# Substitutions in a nanobody against a viral sporulation initiation factor

The target is a viral sporulation initiation factor.

Target sequence: MEKRIREELFNLGILSNRKGYAYIVDIMSNLDSALAIDGEIKKVAEKYGKSKDSIGSAVRNAVKTANHSLEVWKNYDCLTIKGFLTTMYYRTREESANE

Starting nanobody, numbered sequentially like the target: QVQLQESGGGLVQAGGSLRLSCAASGRTEGIGATGWFRQAPGKEREFVTAIGYTGGRTNYADSVKGRFTISRDNAKNTAYLQMNSLKPEDTAVYYCAGNPKLVSRREEEYDYWGQGTQVTVSS

Every structure and binding outcome here is a computed prediction, with no affinity measurement behind it.

## Trial 1: T54K

We begin in the nanobody's CDR2, where T54 rests against the target's Y90, R91 and E94 and hydrogen-bonds to E94 through both side chain and backbone. With lysine there, the predicted effect is strongly negative. The complex can no longer be modelled reliably. Lysine might seem a natural partner for E94, but it probably cannot reproduce the close fit of threonine's hydroxyl.

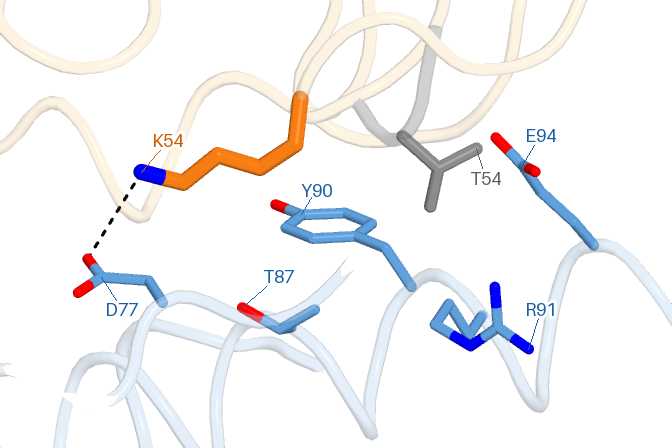
T54K near the target's Y90, R91 and E94, with the old side chain gray, the new one orange and target residues blue. Only one of the repeated predictions is pictured each time, with dashes for its possible hydrogen bonds; the text goes by what most predictions agree on, which may be fewer bonds.

## Trial 2: T54N

Back on the starting design, T54N puts a small amide in place of the threonine that bonds to the target's E94. The predicted effect is negative, and the binding position again becomes uncertain. Asparagine can form hydrogen bonds too, so the shape and reach of the polar group likely matter.

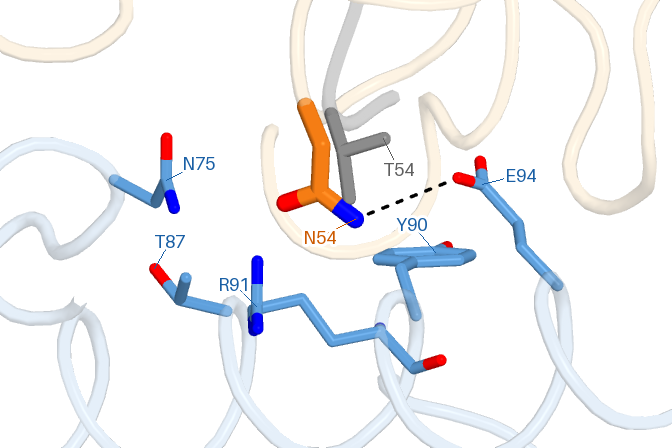
T54N with the target's T87, Y90, R91 and E94.

## Trial 3: E29R/L102I

In CDR1, E29 forms a salt bridge with the target's K82, lies against A34, L35 and T86, and bonds to Y90 through its backbone. L102, in CDR3, leans on the target's E94. Changing both has a negative predicted effect.

R29 loses the salt bridge and the A34 and L35 contacts, while I102 still meets E94. Elsewhere in the nanobody, R57 settles against the target's N98, but R27 loses its hydrogen bond to L35 and T54 loses packing on Y90 and E94. A positive charge beside K82 is the likely problem, although the substitutions are not tested separately.

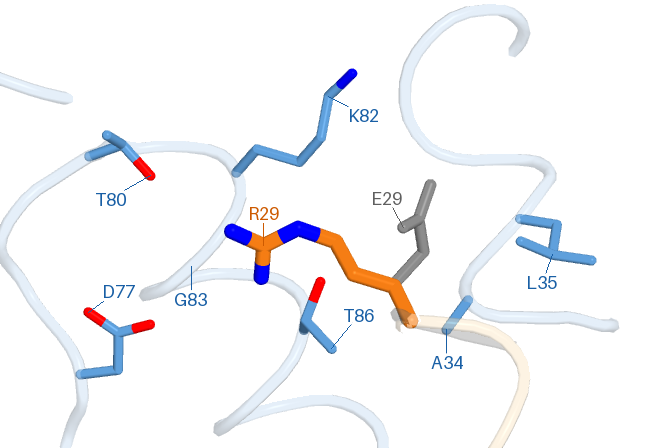
E29R with the target's A34, L35, K82 and T86.

## Trial 4: G30Y

Next door in CDR1, G30 only grazes the target's L35 and Y90. Tyrosine here has a large negative predicted effect and leaves no dependable model of the complex. The ring may lack room, or the loop may need glycine's flexibility.

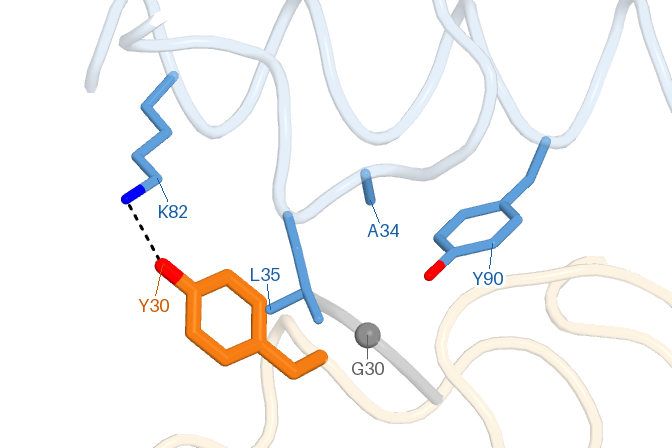
G30Y beside the target's A34, L35, K82 and Y90.

## Trial 5: G56N

Now take another glycine, G56 in CDR2, which has no consistent contact with the target. For asparagine, the predicted effect is positive, and this design becomes the running best. N56 just brushes the target's R91. A polar side chain may suit this edge of the site, but so faint a contact hardly explains the gain.

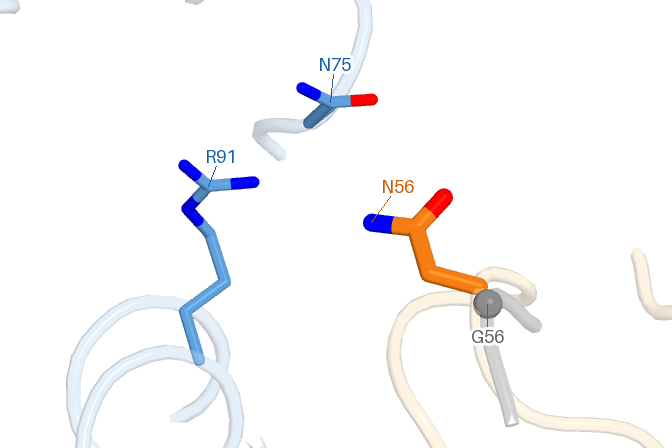
G56N with the target's N75 and R91.

## Trial 6: E29F

Carrying N56 forward, we return to E29, the partner of the target's K82 and neighbor of A34, L35 and T86. Phenylalanine gives a strongly negative predicted effect, with no reliable placement of the nanobody. A hydrophobic ring could in principle suit L35, but it cannot form the salt bridge and may be too broad.

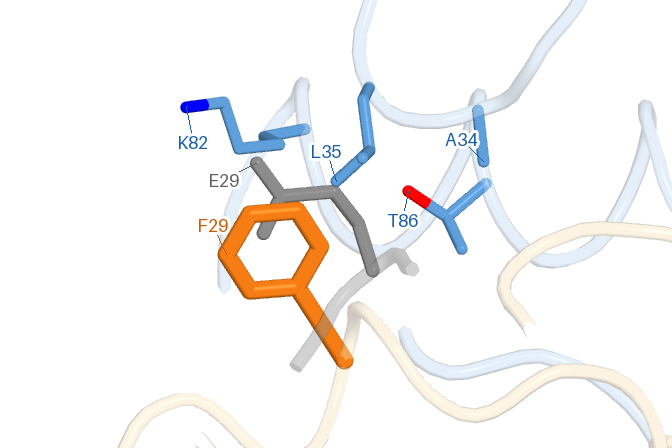
E29F among the target's A34, L35, K82 and T86.

## Trial 7: T54Y/R57H

Both substitutions fall in CDR2, where T54 hydrogen-bonds to the target's E94 and R57 lies against that same glutamate. Their predicted effect is sharply negative. How the variant would sit is unclear. Tyrosine presumably holds its hydroxyl too far out to stand in for threonine, though histidine may share the blame.

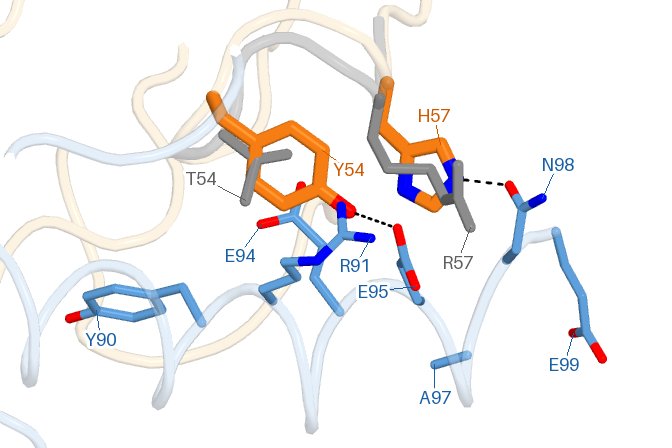
T54Y/R57H near the target's Y90, R91, E94 and N98.

## Trial 8: T54M/K101R

Here methionine replaces T54, with its hydrogen bond to the target's E94, and arginine replaces K101, a CDR3 residue that skims the target's Y90. The predicted effect comes out negative.

M54 keeps R91 and E94 as neighbors and reaches the target's N75 and T87, but gives up Y90 and the hydrogen bond. R101 skims Y90 as before. The extra reach probably fails to repay what threonine provided, though we cannot separate the two changes.

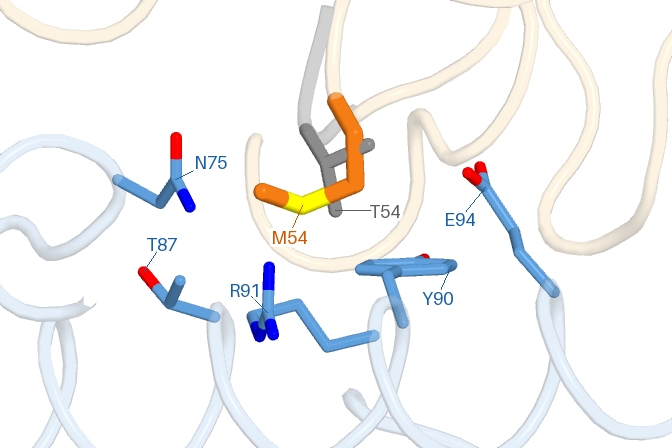
T54M with the target's N75, T87, Y90, R91 and E94.

## Trial 9: E29Y

This time tyrosine replaces E29, which pairs with the target's K82 and sits against A34, L35 and T86. The predicted effect is large and negative, and no trustworthy binding arrangement emerges. As with phenylalanine, a neutral ring seems a poor replacement for a carboxylate, even with a hydroxyl added.

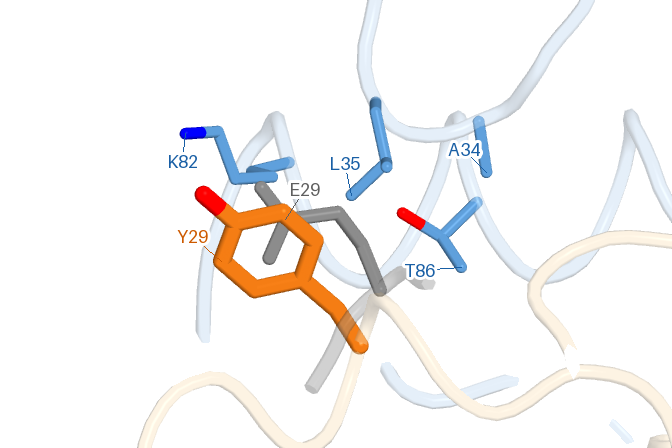
E29Y alongside the target's A34, L35, K82 and T86.

## Trial 10: R27L/E29D

In CDR1, R27 lies along the target's L35 and hydrogen-bonds to its backbone, while E29 holds the salt bridge to K82. Together, leucine and aspartate have a strongly negative predicted effect. The modelled complex is too uncertain to read contacts from. Leucine's side chain cannot donate a hydrogen bond and aspartate is shorter than glutamate, so either could contribute.

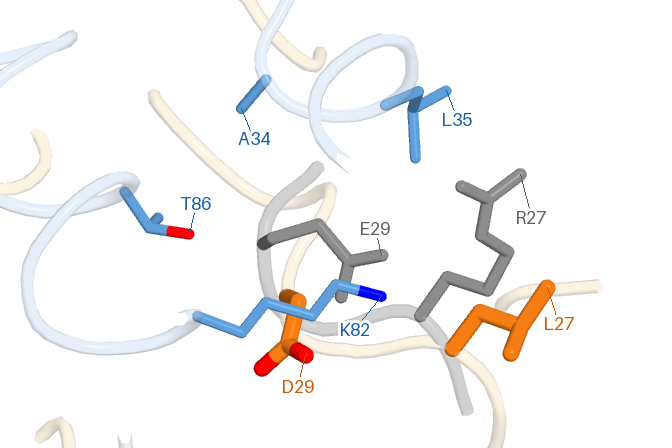
R27L/E29D with the target's A34, L35, K82 and T86.

## Trial 11: G52R/Y53S

Moving to CDR2, G52 lightly touches the target's E94, and Y53 lays its ring against the helix bearing T86, T87 and Y90 while its backbone bonds to E94. The predicted effect of this pair is heavily negative, with no settled position for the nanobody. Serine removes a broad packing surface and arginine may crowd the loop, but their shares are unknown.

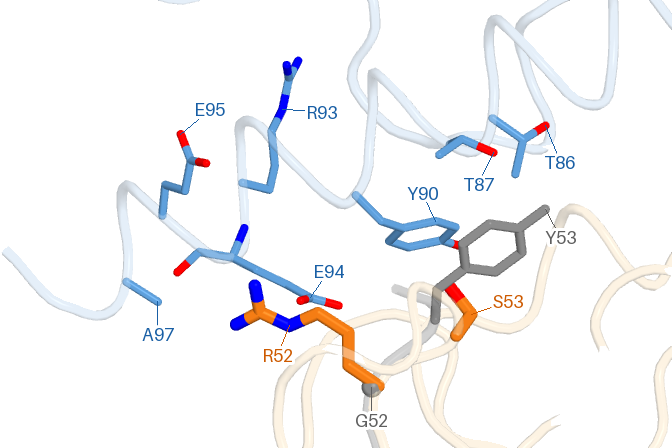
G52R/Y53S laid onto the earlier design's pose, near the target's T86, T87, Y90 and E94.

## Trial 12: T54I

Isoleucine is branched like T54, but carries no hydroxyl where the threonine meets the target's Y90, R91 and E94. Here the predicted effect is strongly negative.

Look at the contacts: I54 keeps all those neighbors and adds the target's T87, yet the hydrogen bond to E94 is gone. This is our clearest suggestion that packing alone is not enough, and that position 54 needs a small, precisely placed hydrogen-bond donor.

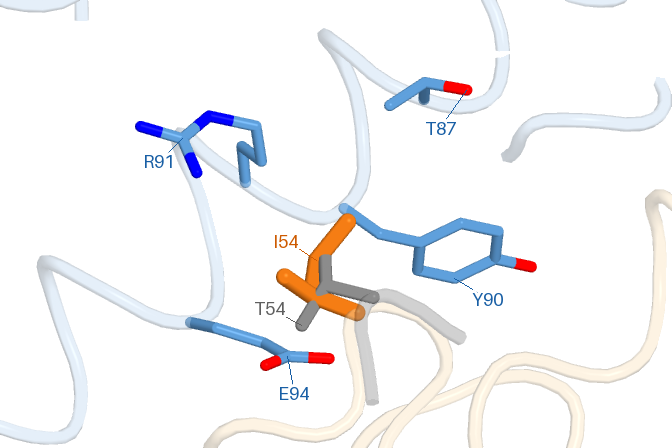
T54I with the target's T87, Y90, R91 and E94.

## Trial 13: I31L/S104T

I31, in CDR1, makes only glancing contact with the target's Y90, and S104, in CDR3, makes no lasting contact at all. These conservative substitutions have a positive predicted effect, and both join N56 in the running best.

L31 still only glances off Y90, and T104 stays clear of the target, so the contacts do not explain the result. Loop shape may be involved, but neither substitution can be credited alone.

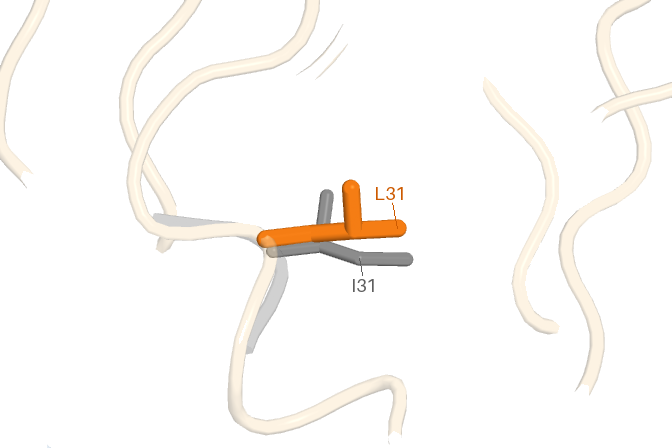
I31L, with no target residue close enough to be drawn.

## Trial 14: R57Y

In the running best, R57 of CDR2 rests on the target's E94. With tyrosine the predicted effect is positive, so Y57 is carried forward too. The ring lies against both E94 and N98, about a helical turn apart. A flat, fairly rigid side chain probably covers this stretch better than flexible arginine, and a positive charge appears unnecessary.

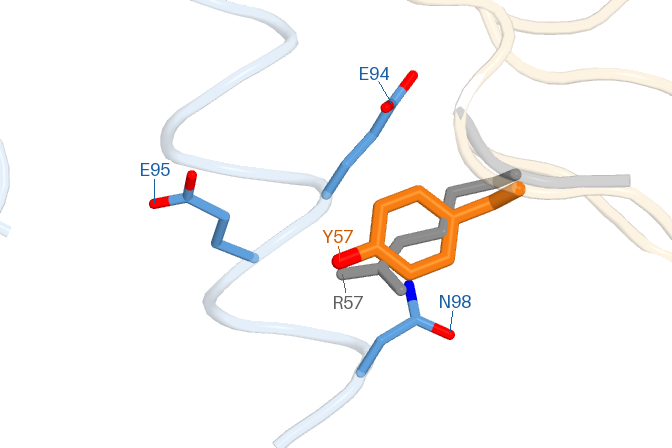
R57Y beside the target's E94, E95 and N98.

## Trial 15: E29D

Now aspartate is tried alone at E29, which reaches the target's K82 while touching A34, L35 and T86. The charge is unchanged and the side chain is one methylene shorter. The predicted effect is strongly negative.

D29 retains the salt bridge and its backbone bond to Y90, and the nanobody's P100 gains a backbone hydrogen bond to Y90. But the packing against A34, L35 and T86 disappears. Glutamate therefore seems to matter for its length as well as its charge, which could also account for trial 10.

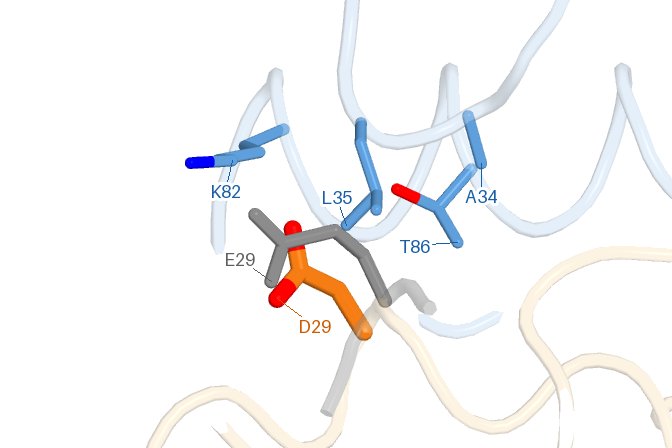
E29D against the target's A34, L35, K82 and T86.

## Trial 16: Y53K/Y57N

Two CDR2 tyrosines change together: Y53, which covers the target's T86 and Y90, and Y57, which covers E94 and N98. We get a large negative predicted effect and no credible model of the bound state. Losing both rings probably strips too much surface from the helix, though the trial cannot say which matters more.

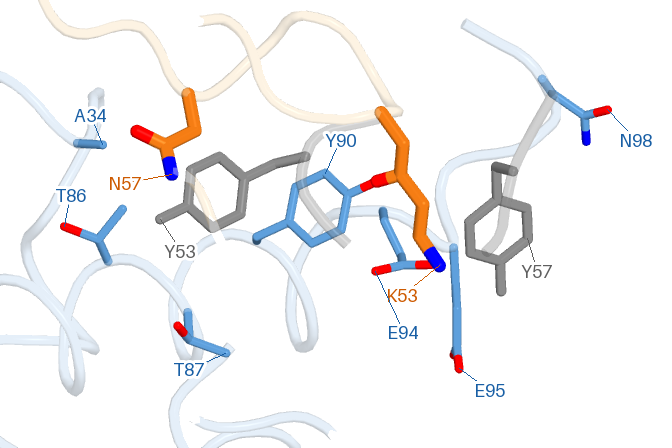
Y53K/Y57N with the target's T86, Y90, E94 and N98.

## Trial 17: T54N/P100I

Asparagine again replaces T54, the hydrogen-bond partner of the target's E94, and isoleucine replaces P100, a CDR3 residue that brushes the target's L35 and Y90. The predicted effect is strongly negative, and the nanobody's placement is unresolved. T54N was already unfavorable on the starting design. Losing proline's rigidity may add to that, but P100I is never tested alone.

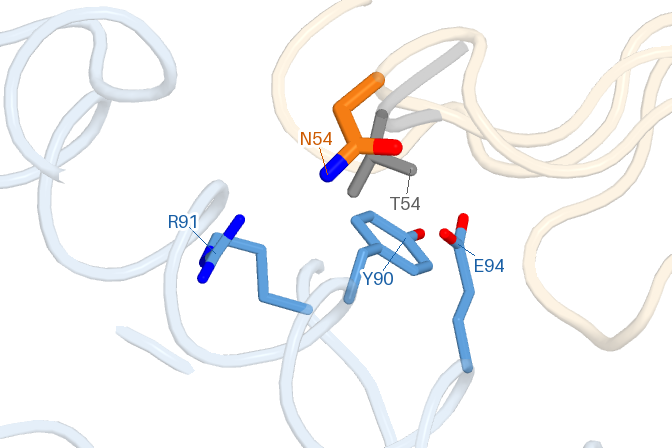
T54N laid onto the earlier design's pose, with the target's Y90, R91 and E94.

## The overall best design

The best design comes from trial 14 and carries I31L/G56N/R57Y/S104T. Relative to the start, the predicted effect is strongly positive, and the interface is modelled with confidence.

Final sequence: QVQLQESGGGLVQAGGSLRLSCAASGRTEGLGATGWFRQAPGKEREFVTAIGYTGNYTNYADSVKGRFTISRDNAKNTAYLQMNSLKPEDTAVYYCAGNPKLVTRREEEYDYWGQGTQVTVSS

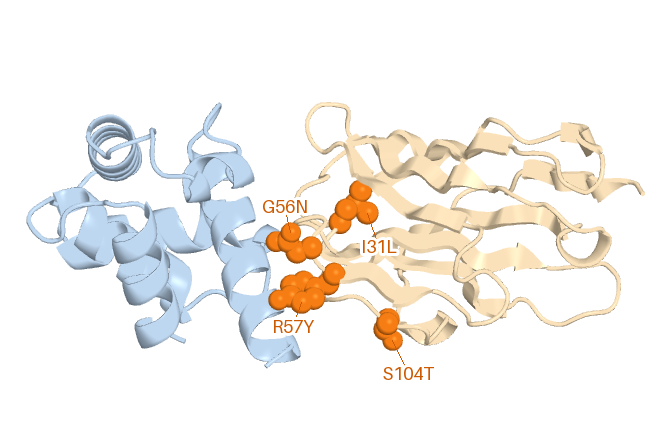
The whole final complex, with the target pale blue, the nanobody pale orange and side chains that differ from the start as orange spheres.

## What this target wants from a binder

The predictions favor a binder that holds a helical surface at two patches. At the target's A34, L35, K82 and T86, they favor glutamate at nanobody position 29, acidic enough for the salt bridge and long enough to pack. R27 adds a hydrogen bond to the L35 backbone, and the backbones of E29 and G32 bond to the target's Y90.

Around the target's Y90, R91 and E94, they favor threonine at position 54, with its compact shape and its hydroxyl for E94. Tyrosines at 53 and 57 cover the helix on either side, and the nanobody's L102 rests on R93 and E94.

The predictions argue against shortening E29, reversing its charge or making it aromatic, against every tested replacement of T54, and against a bulky ring at G30. Pairs of substitutions that remove Y53 also fare poorly. The predicted gains come from leaving the central contacts intact and adjusting their surroundings, with asparagine at 56, tyrosine at 57, and L31 together with T104.